# Changing a minibinder against a PRD domain-containing protein

The target is a PRD domain-containing protein from Erysipelotrichaceae.

Target sequence: MIYYINVFNIQNIVYCINEEGIMKPLLLERLDILHSAKLIDEEVIAFCNKVVNYFFEQSSEWPQENMEIFITHLAMAASRSKKGEVENSVDAAIIASLKQESVYDEAKGILDSILRLTMIEFPKPEIDLLLIHICNMCKIKKGEFK

Starting binder sequence: QTSLKAAIRVFRDVLRYALFRPKFTGKDIVAAILKAFKNMGFDSVESVKSYLIELKDFVESTGDDDEKELEALEKALEEAEEEEE

Structure prediction before any mutation:
Amino acid sequence: MIYYINVFNIQNIVYCINEEGIMKPLLLERLDILHSAKLIDEEVIAFCNKVVNYFFEQSSEWPQENMEIFITHLAMAASRSKKGEVENSVDAAIIASLKQESVYDEAKGILDSILRLTMIEFPKPEIDLLLIHICNMCKIKKGEFK
Amino acid sequence: QTSLKAAIRVFRDVLRYALFRPKFTGKDIVAAILKAFKNMGFDSVESVKSYLIELKDFVESTGDDDEKELEALEKALEEAEEEEE
């Protein structure tokens, strides 16, 4: 009895931490690595920290691997956008297809909200690529994409 | 040791970012990665390469798809080592 209760309590604590508390520190560690590497500056890391907080205000069920990739891409895109670096446009057919997805309105709302957290001007190709990432995360969260 | 593993995973994802940005040159990415390891206190390419071997063995045993990105990082380190000679 006592042994099972102790194991159960430990597993419940670890389980709760793994669902929400561990992912956020891992994302912040990624940003710290990028910053210590001089790939992003104080403005970019502050922006990305706000974005991390925003995502976990919206839901506790974001796919960890996709969120880790997204946060890294966001930080790099923000840093490059500050330097005025612009990529080639995303194919209009891809964007049109994206607008037909059931999660598009949710993903677009998230994107608009995170872009309001900074004065950094993102070029449209980076905005479009970020939107693709957010759409994918929304689909995984809803079980529509494996 | 844990910090190096985390850094390698971060720079793997930086390389993945670059794969979809053809105007973002590979040489600039390589220089940034090497500067980053140096700033984190890893003084030699050899120490990072030694750790990459261990990480690749672990990834292979788990069937994770990180191997391709780890190979790209290893190649970037080799190119930068040749440049510094």

Every structure and outcome here is a computed prediction, not a laboratory measurement.

## Phenylalanine 11 to methionine, tyrosine 17 to arginine, arginine 21 to methionine

Is this variant predicted to bind more strongly or more weakly than the starting design? Far more weakly.

In the starting binder's first helix, Phe11 rests against target Ala37 and Leu39, while Tyr17 lies along target His73, Met76, Ala77 and Arg80. Binder Tyr17 and loop residue Arg21 both engage target Glu126. The variant cannot be placed reliably, and no single change can be blamed.

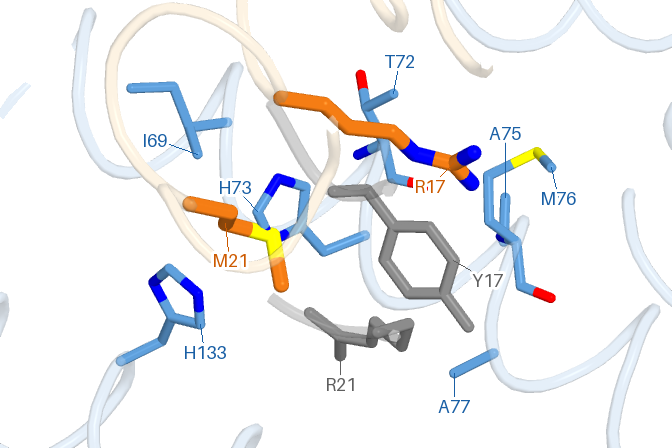
Tyrosine 17 to arginine and arginine 21 to methionine, overlaid on the earlier pose near target His73 and Met76, with old side chains gray, new ones orange and target residues blue. Throughout, dashed lines are the polar contacts of just the one model drawn; a bond that most other predictions lack is treated as absent in the text.

## Leucine 4 to lysine, alanine 6 to serine, methionine 40 to leucine

How do these changes affect predicted affinity? They raise it, making this the running best.

Binder positions 4 and 6, in the first helix, have little target contact before or after. In the second helix, Met40 only grazes target Ile33 and Ser36, whereas Leu40 settles against Ser36 and Ala37. Binder Asn39 and Lys23 also gain hydrogen bonds to the target backbone. Leucine may fit more snugly, but all three changes share the credit.

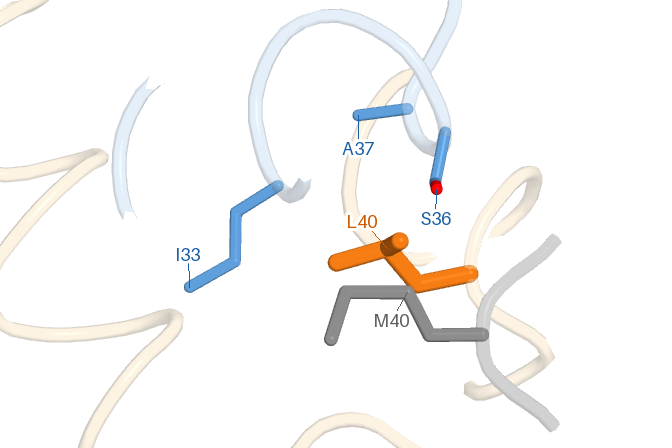
Methionine 40 to leucine, beside target Ile33, Ser36 and Ala37.

## Phenylalanine 11 to tyrosine

With tyrosine here, is the binder expected to attach better than before? No, far less well.

Binder Phe11 touches target Ile33, Ala37 and Leu39. Tyrosine loses Leu39, and binder Leu40 loses its contacts too. This nonpolar patch probably accommodates the added hydroxyl poorly.

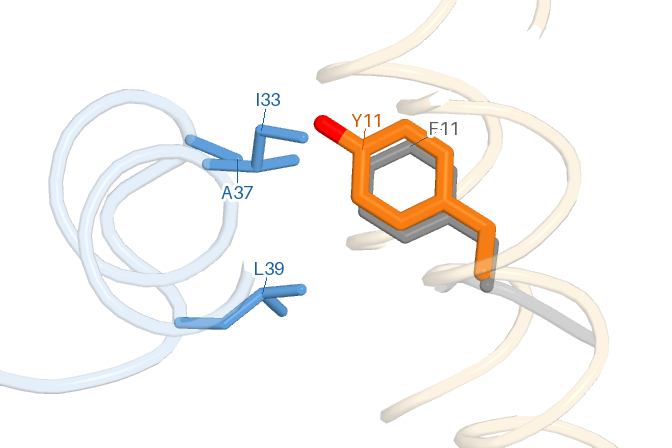
Phenylalanine 11 to tyrosine, with target Ile33, Ala37 and Leu39.

## Valine 10 to methionine, phenylalanine 11 to leucine, lysine 23 to asparagine

Does this variant hold on as well as the running best? No, its predicted hold is much weaker.

Binder Val10 nestles against target Arg30, Ile33 and Leu34, next to the Phe11 site, while the binder's loop residue Lys23 hydrogen-bonds to target Val86 and Glu87. No dependable pose emerges for the variant, so the individual effects remain unknown.

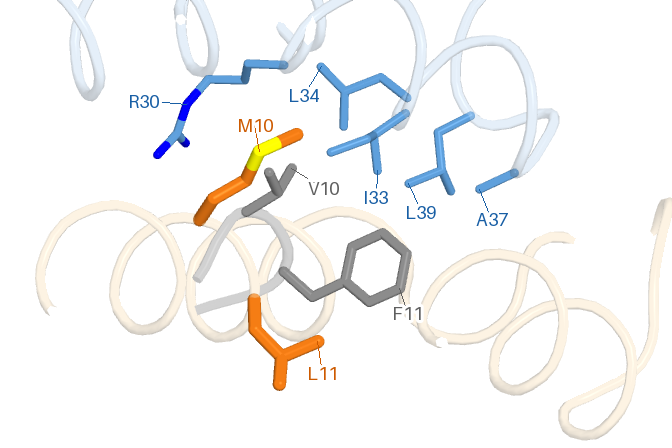
Valine 10 to methionine and phenylalanine 11 to leucine, near target Arg30, Ile33, Leu34, Ala37 and Leu39.

## Phenylalanine 11 to threonine

Does threonine make a stronger predicted binder or a weaker one? A far weaker one, with no trustworthy pose.

Small, polar threonine presumably cannot cover target Ile33, Ala37 and Leu39 as the ring does. Together with the tyrosine result, this suggests the site needs both bulk and nonpolar character.

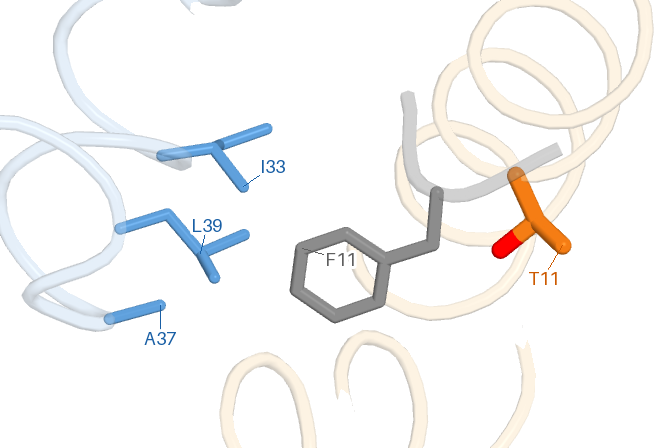
Phenylalanine 11 to threonine, with target Ile33, Ala37 and Leu39.

## Leucine 40 to asparagine

What does asparagine do to computed affinity? It lowers it sharply.

Binder Leu40 sits against target Ser36 and Ala37, but asparagine merely brushes Ser36. The hydrogen bonds from binder Asn39 and Lys23 to the target backbone also disappear. A polar amide seems a poor substitute for leucine's nonpolar surface.

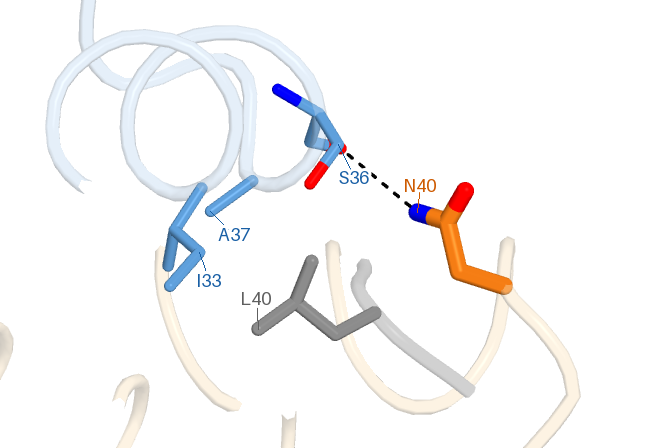
Leucine 40 to asparagine, beside target Ile33, Ser36 and Ala37.

## Leucine 40 to phenylalanine

Does the modelled binder attach better with phenylalanine here? No, much less well.

The ring keeps neither of leucine's contacts, and binder Asn39 loses its hydrogen bond to target Ala37. New hydrogen bonds from the first helix do not compensate. Shape apparently matters here as well as hydrophobicity.

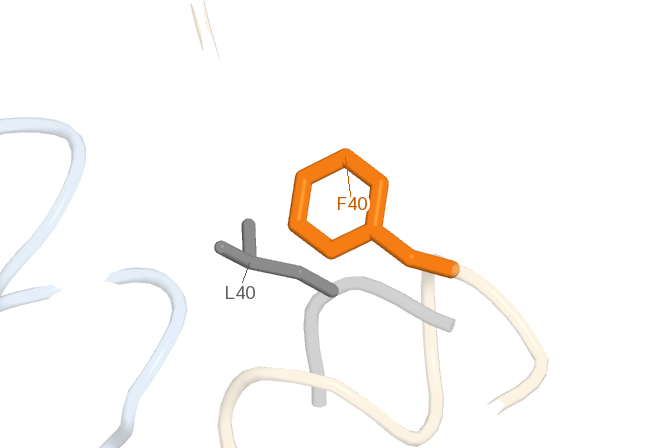
Leucine 40 to phenylalanine, with the old binder overlaid on the new pose and no target residue near enough to draw.

## Alanine 72 to valine

Is the valine variant predicted to hold on as well as before? Yes, and even better, so it becomes the running best.

Position 72, in the binder's fourth helix, has no lasting target contact either way, and binder Tyr17 loses its contact with target Arg80. The contacts do not explain the gain, though valine might fill out the binder's own fold.

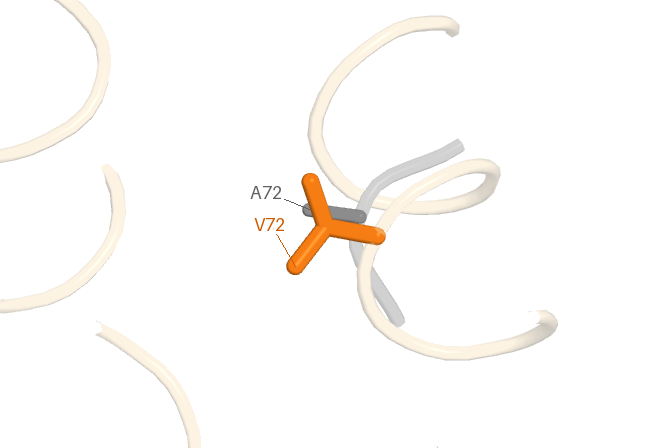
Alanine 72 to valine, with no target residue near enough to draw.

## Tyrosine 17 to glutamine

Is the glutamine variant a stronger or weaker binder in the prediction? Much weaker.

Binder Tyr17 covers target His73, Met76 and Ala77 and hydrogen-bonds to Glu126. Glutamine keeps His73 but turns to Thr72 and the Ile69 backbone, and binder Arg21 loses its salt bridge with target Glu126. The neutral amide seems to offer too little in exchange.

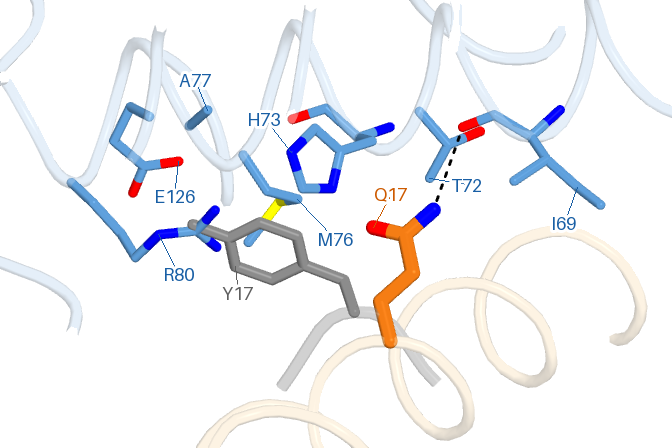
Tyrosine 17 to glutamine, among target Ile69, Thr72, His73, Met76 and Glu126.

## Valine 10 to aspartate, phenylalanine 20 to valine, arginine 21 to lysine

How does predicted affinity respond to these changes? It falls steeply, and the pose becomes uncertain.

In the running best, first-helix Phe20 has no consistent target contact, while Arg21 pairs with target Glu126. Aspartate at binder position 10 would put a charge against nonpolar target Ile33 and Leu34, a plausible cost that this variant does not isolate.

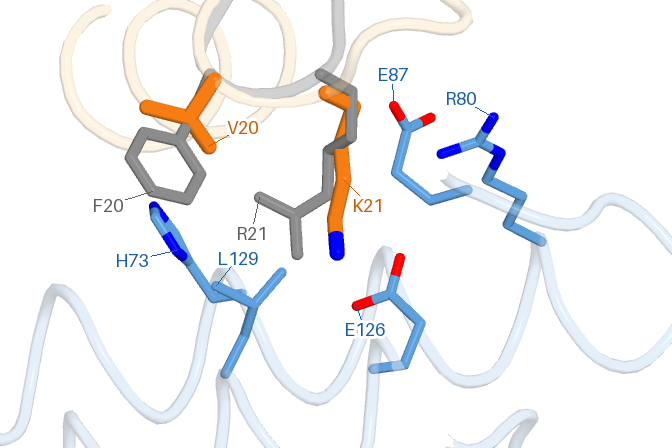
Arginine 21 to lysine and phenylalanine 20 to valine, overlaid on the earlier pose near target Arg80, Glu87, Glu126 and Leu129.

## Threonine 2 to leucine, tyrosine 17 to phenylalanine, asparagine 39 to tryptophan

Should we expect better attachment after these changes? No, the prediction is far worse, with no reliable placement.

Binder Thr2, near the chain's start, touches target Ile33. Phenylalanine at 17 lacks the hydroxyl that reaches target Glu126, and tryptophan at 39 replaces a hydrogen bond partner of target Ala37 with a bulky ring. Any of the changes could contribute.

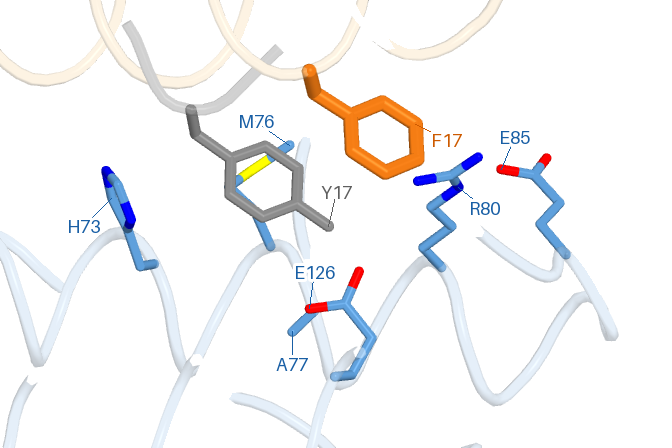
Tyrosine 17 to phenylalanine, overlaid on the earlier pose near target His73, Met76 and Glu126.

## Phenylalanine 20 to isoleucine

Does the isoleucine variant keep its predicted hold? Yes, about as well as before, and the running best stays unchanged.

Binder Phe20 makes no persistent contact, and isoleucine only skims target His73 and Leu129. With so little engagement, another nonpolar side chain appears tolerable.

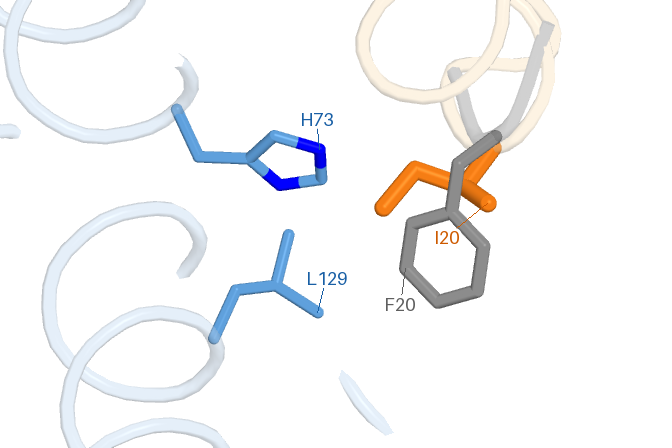
Phenylalanine 20 to isoleucine, near target His73 and Leu129.

## Leucine 40 to tyrosine

Is binding predicted to be stronger or weaker with tyrosine? Far weaker.

Like phenylalanine, it gives up leucine's contacts with target Ser36 and Ala37, and the hydrogen bond from binder Asn39 vanishes. Binder Val14 also leaves target Met76. Aromatic rings seem too bulky for this spot.

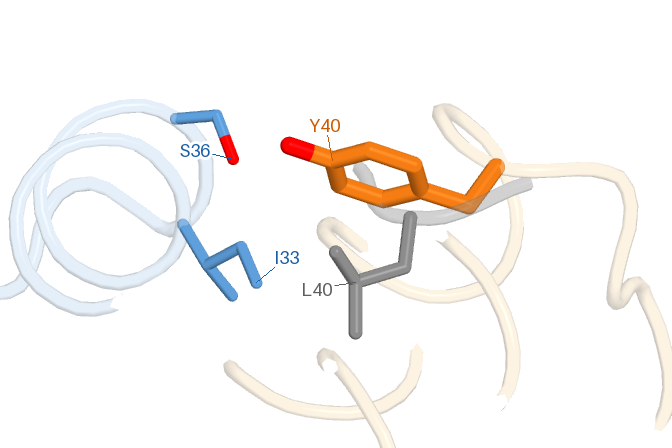
Leucine 40 to tyrosine, near target Ile33 and Ser36, with the old binder overlaid on the new pose.

## Valine 14 to isoleucine, lysine 23 to arginine, phenylalanine 24 to alanine

What happens to modelled affinity with these changes? It drops greatly.

Binder position 14, in the first helix, trades target Met76 for Leu34. In the binder's loop, Arg23 keeps the hydrogen bond to target Val86, but Ala24 loses the ring's contact with target Arg80. Binder Phe11 also slips off target Ala37 and Leu39. These losses may matter, but cannot be traced to one change.

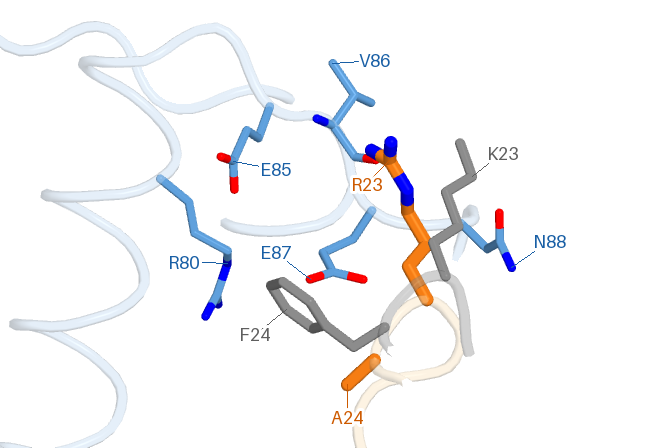
Lysine 23 to arginine and phenylalanine 24 to alanine, near target Arg80, Val86 and Glu87.

## Tyrosine 17 to aspartate

With aspartate here, is the binder predicted to attach better? Yes, and this variant becomes the running best.

Aspartate gives up target Ala77 and Glu126 but stays against His73 and Met76, hydrogen-bonds to His73 and forms a salt bridge with Arg80. Binder Arg16 gains a salt bridge with target Glu65, although binder Arg21 loses its own with Glu126 and binder Phe24 leaves Arg80. Pairing with target Arg80 probably supplies what neutral glutamine could not.

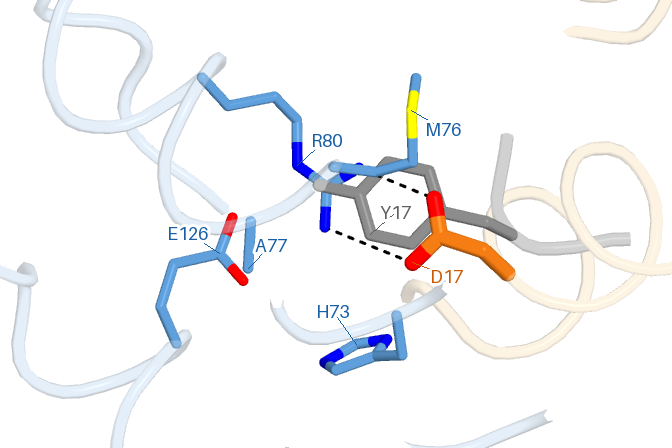
Tyrosine 17 to aspartate, with target His73, Met76, Ala77, Arg80 and Glu126.

## Phenylalanine 24 to glutamine

Does the glutamine variant hold on as well as the running best? No, its computed grip is much weaker.

Binder Phe24 now has no regular target contact, and glutamine only brushes target Glu87 and Asn88. Yet the binder shifts, and its Thr2, Phe11 and Pro22 lose contacts. Direct contacts at position 24 do not explain this, but the ring may support the loop's shape.

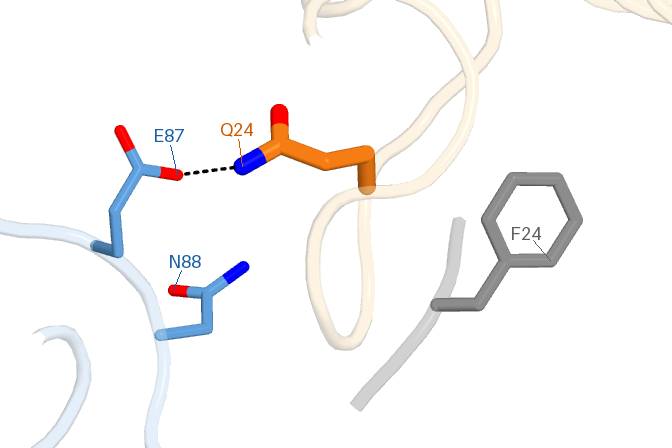
Phenylalanine 24 to glutamine, near target Glu87 and Asn88, with the old binder overlaid on the new pose.

## What this target wants from a binder

The best design carries leucine 4 to lysine, alanine 6 to serine, tyrosine 17 to aspartate, methionine 40 to leucine and alanine 72 to valine. It is predicted to bind far better than the start, with a confidently modelled interface.

Final binder sequence: QTSKKSAIRVFRDVLRDALFRPKFTGKDIVAAILKAFKNLGFDSVESVKSYLIELKDFVESTGDDDEKELEVLEKALEEAEEEEE

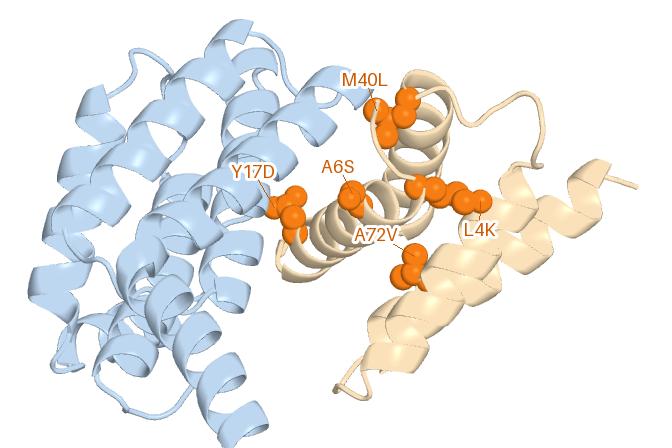
The final complex, with the target pale blue, the binder pale orange and side chains that differ from the start as orange spheres.

The predictions favor nonpolar cover for target Ile33, Leu34, Ala37 and Leu39, supplied by binder Val10, Phe11 and Leu40. Single changes support phenylalanine at 11 and leucine at 40, while the case for Val10 rests on contacts and combined changes.

Nearby, they favor complementary charges, most clearly binder Asp17 facing target Arg80 and His73. Binder Asp13 and Arg16 also pair with target Arg30 and Glu65, and binder Asn39 and Lys23 hydrogen-bond to the target backbone. Binder Phe20 ends up against target Leu129, Ile132 and His133.

The predictions disfavor tyrosine or threonine at binder position 11, asparagine or aromatic rings at 40, and glutamine at 17 or 24. They also favor keeping binder Phe24 and Val72, although neither steadily touches the target.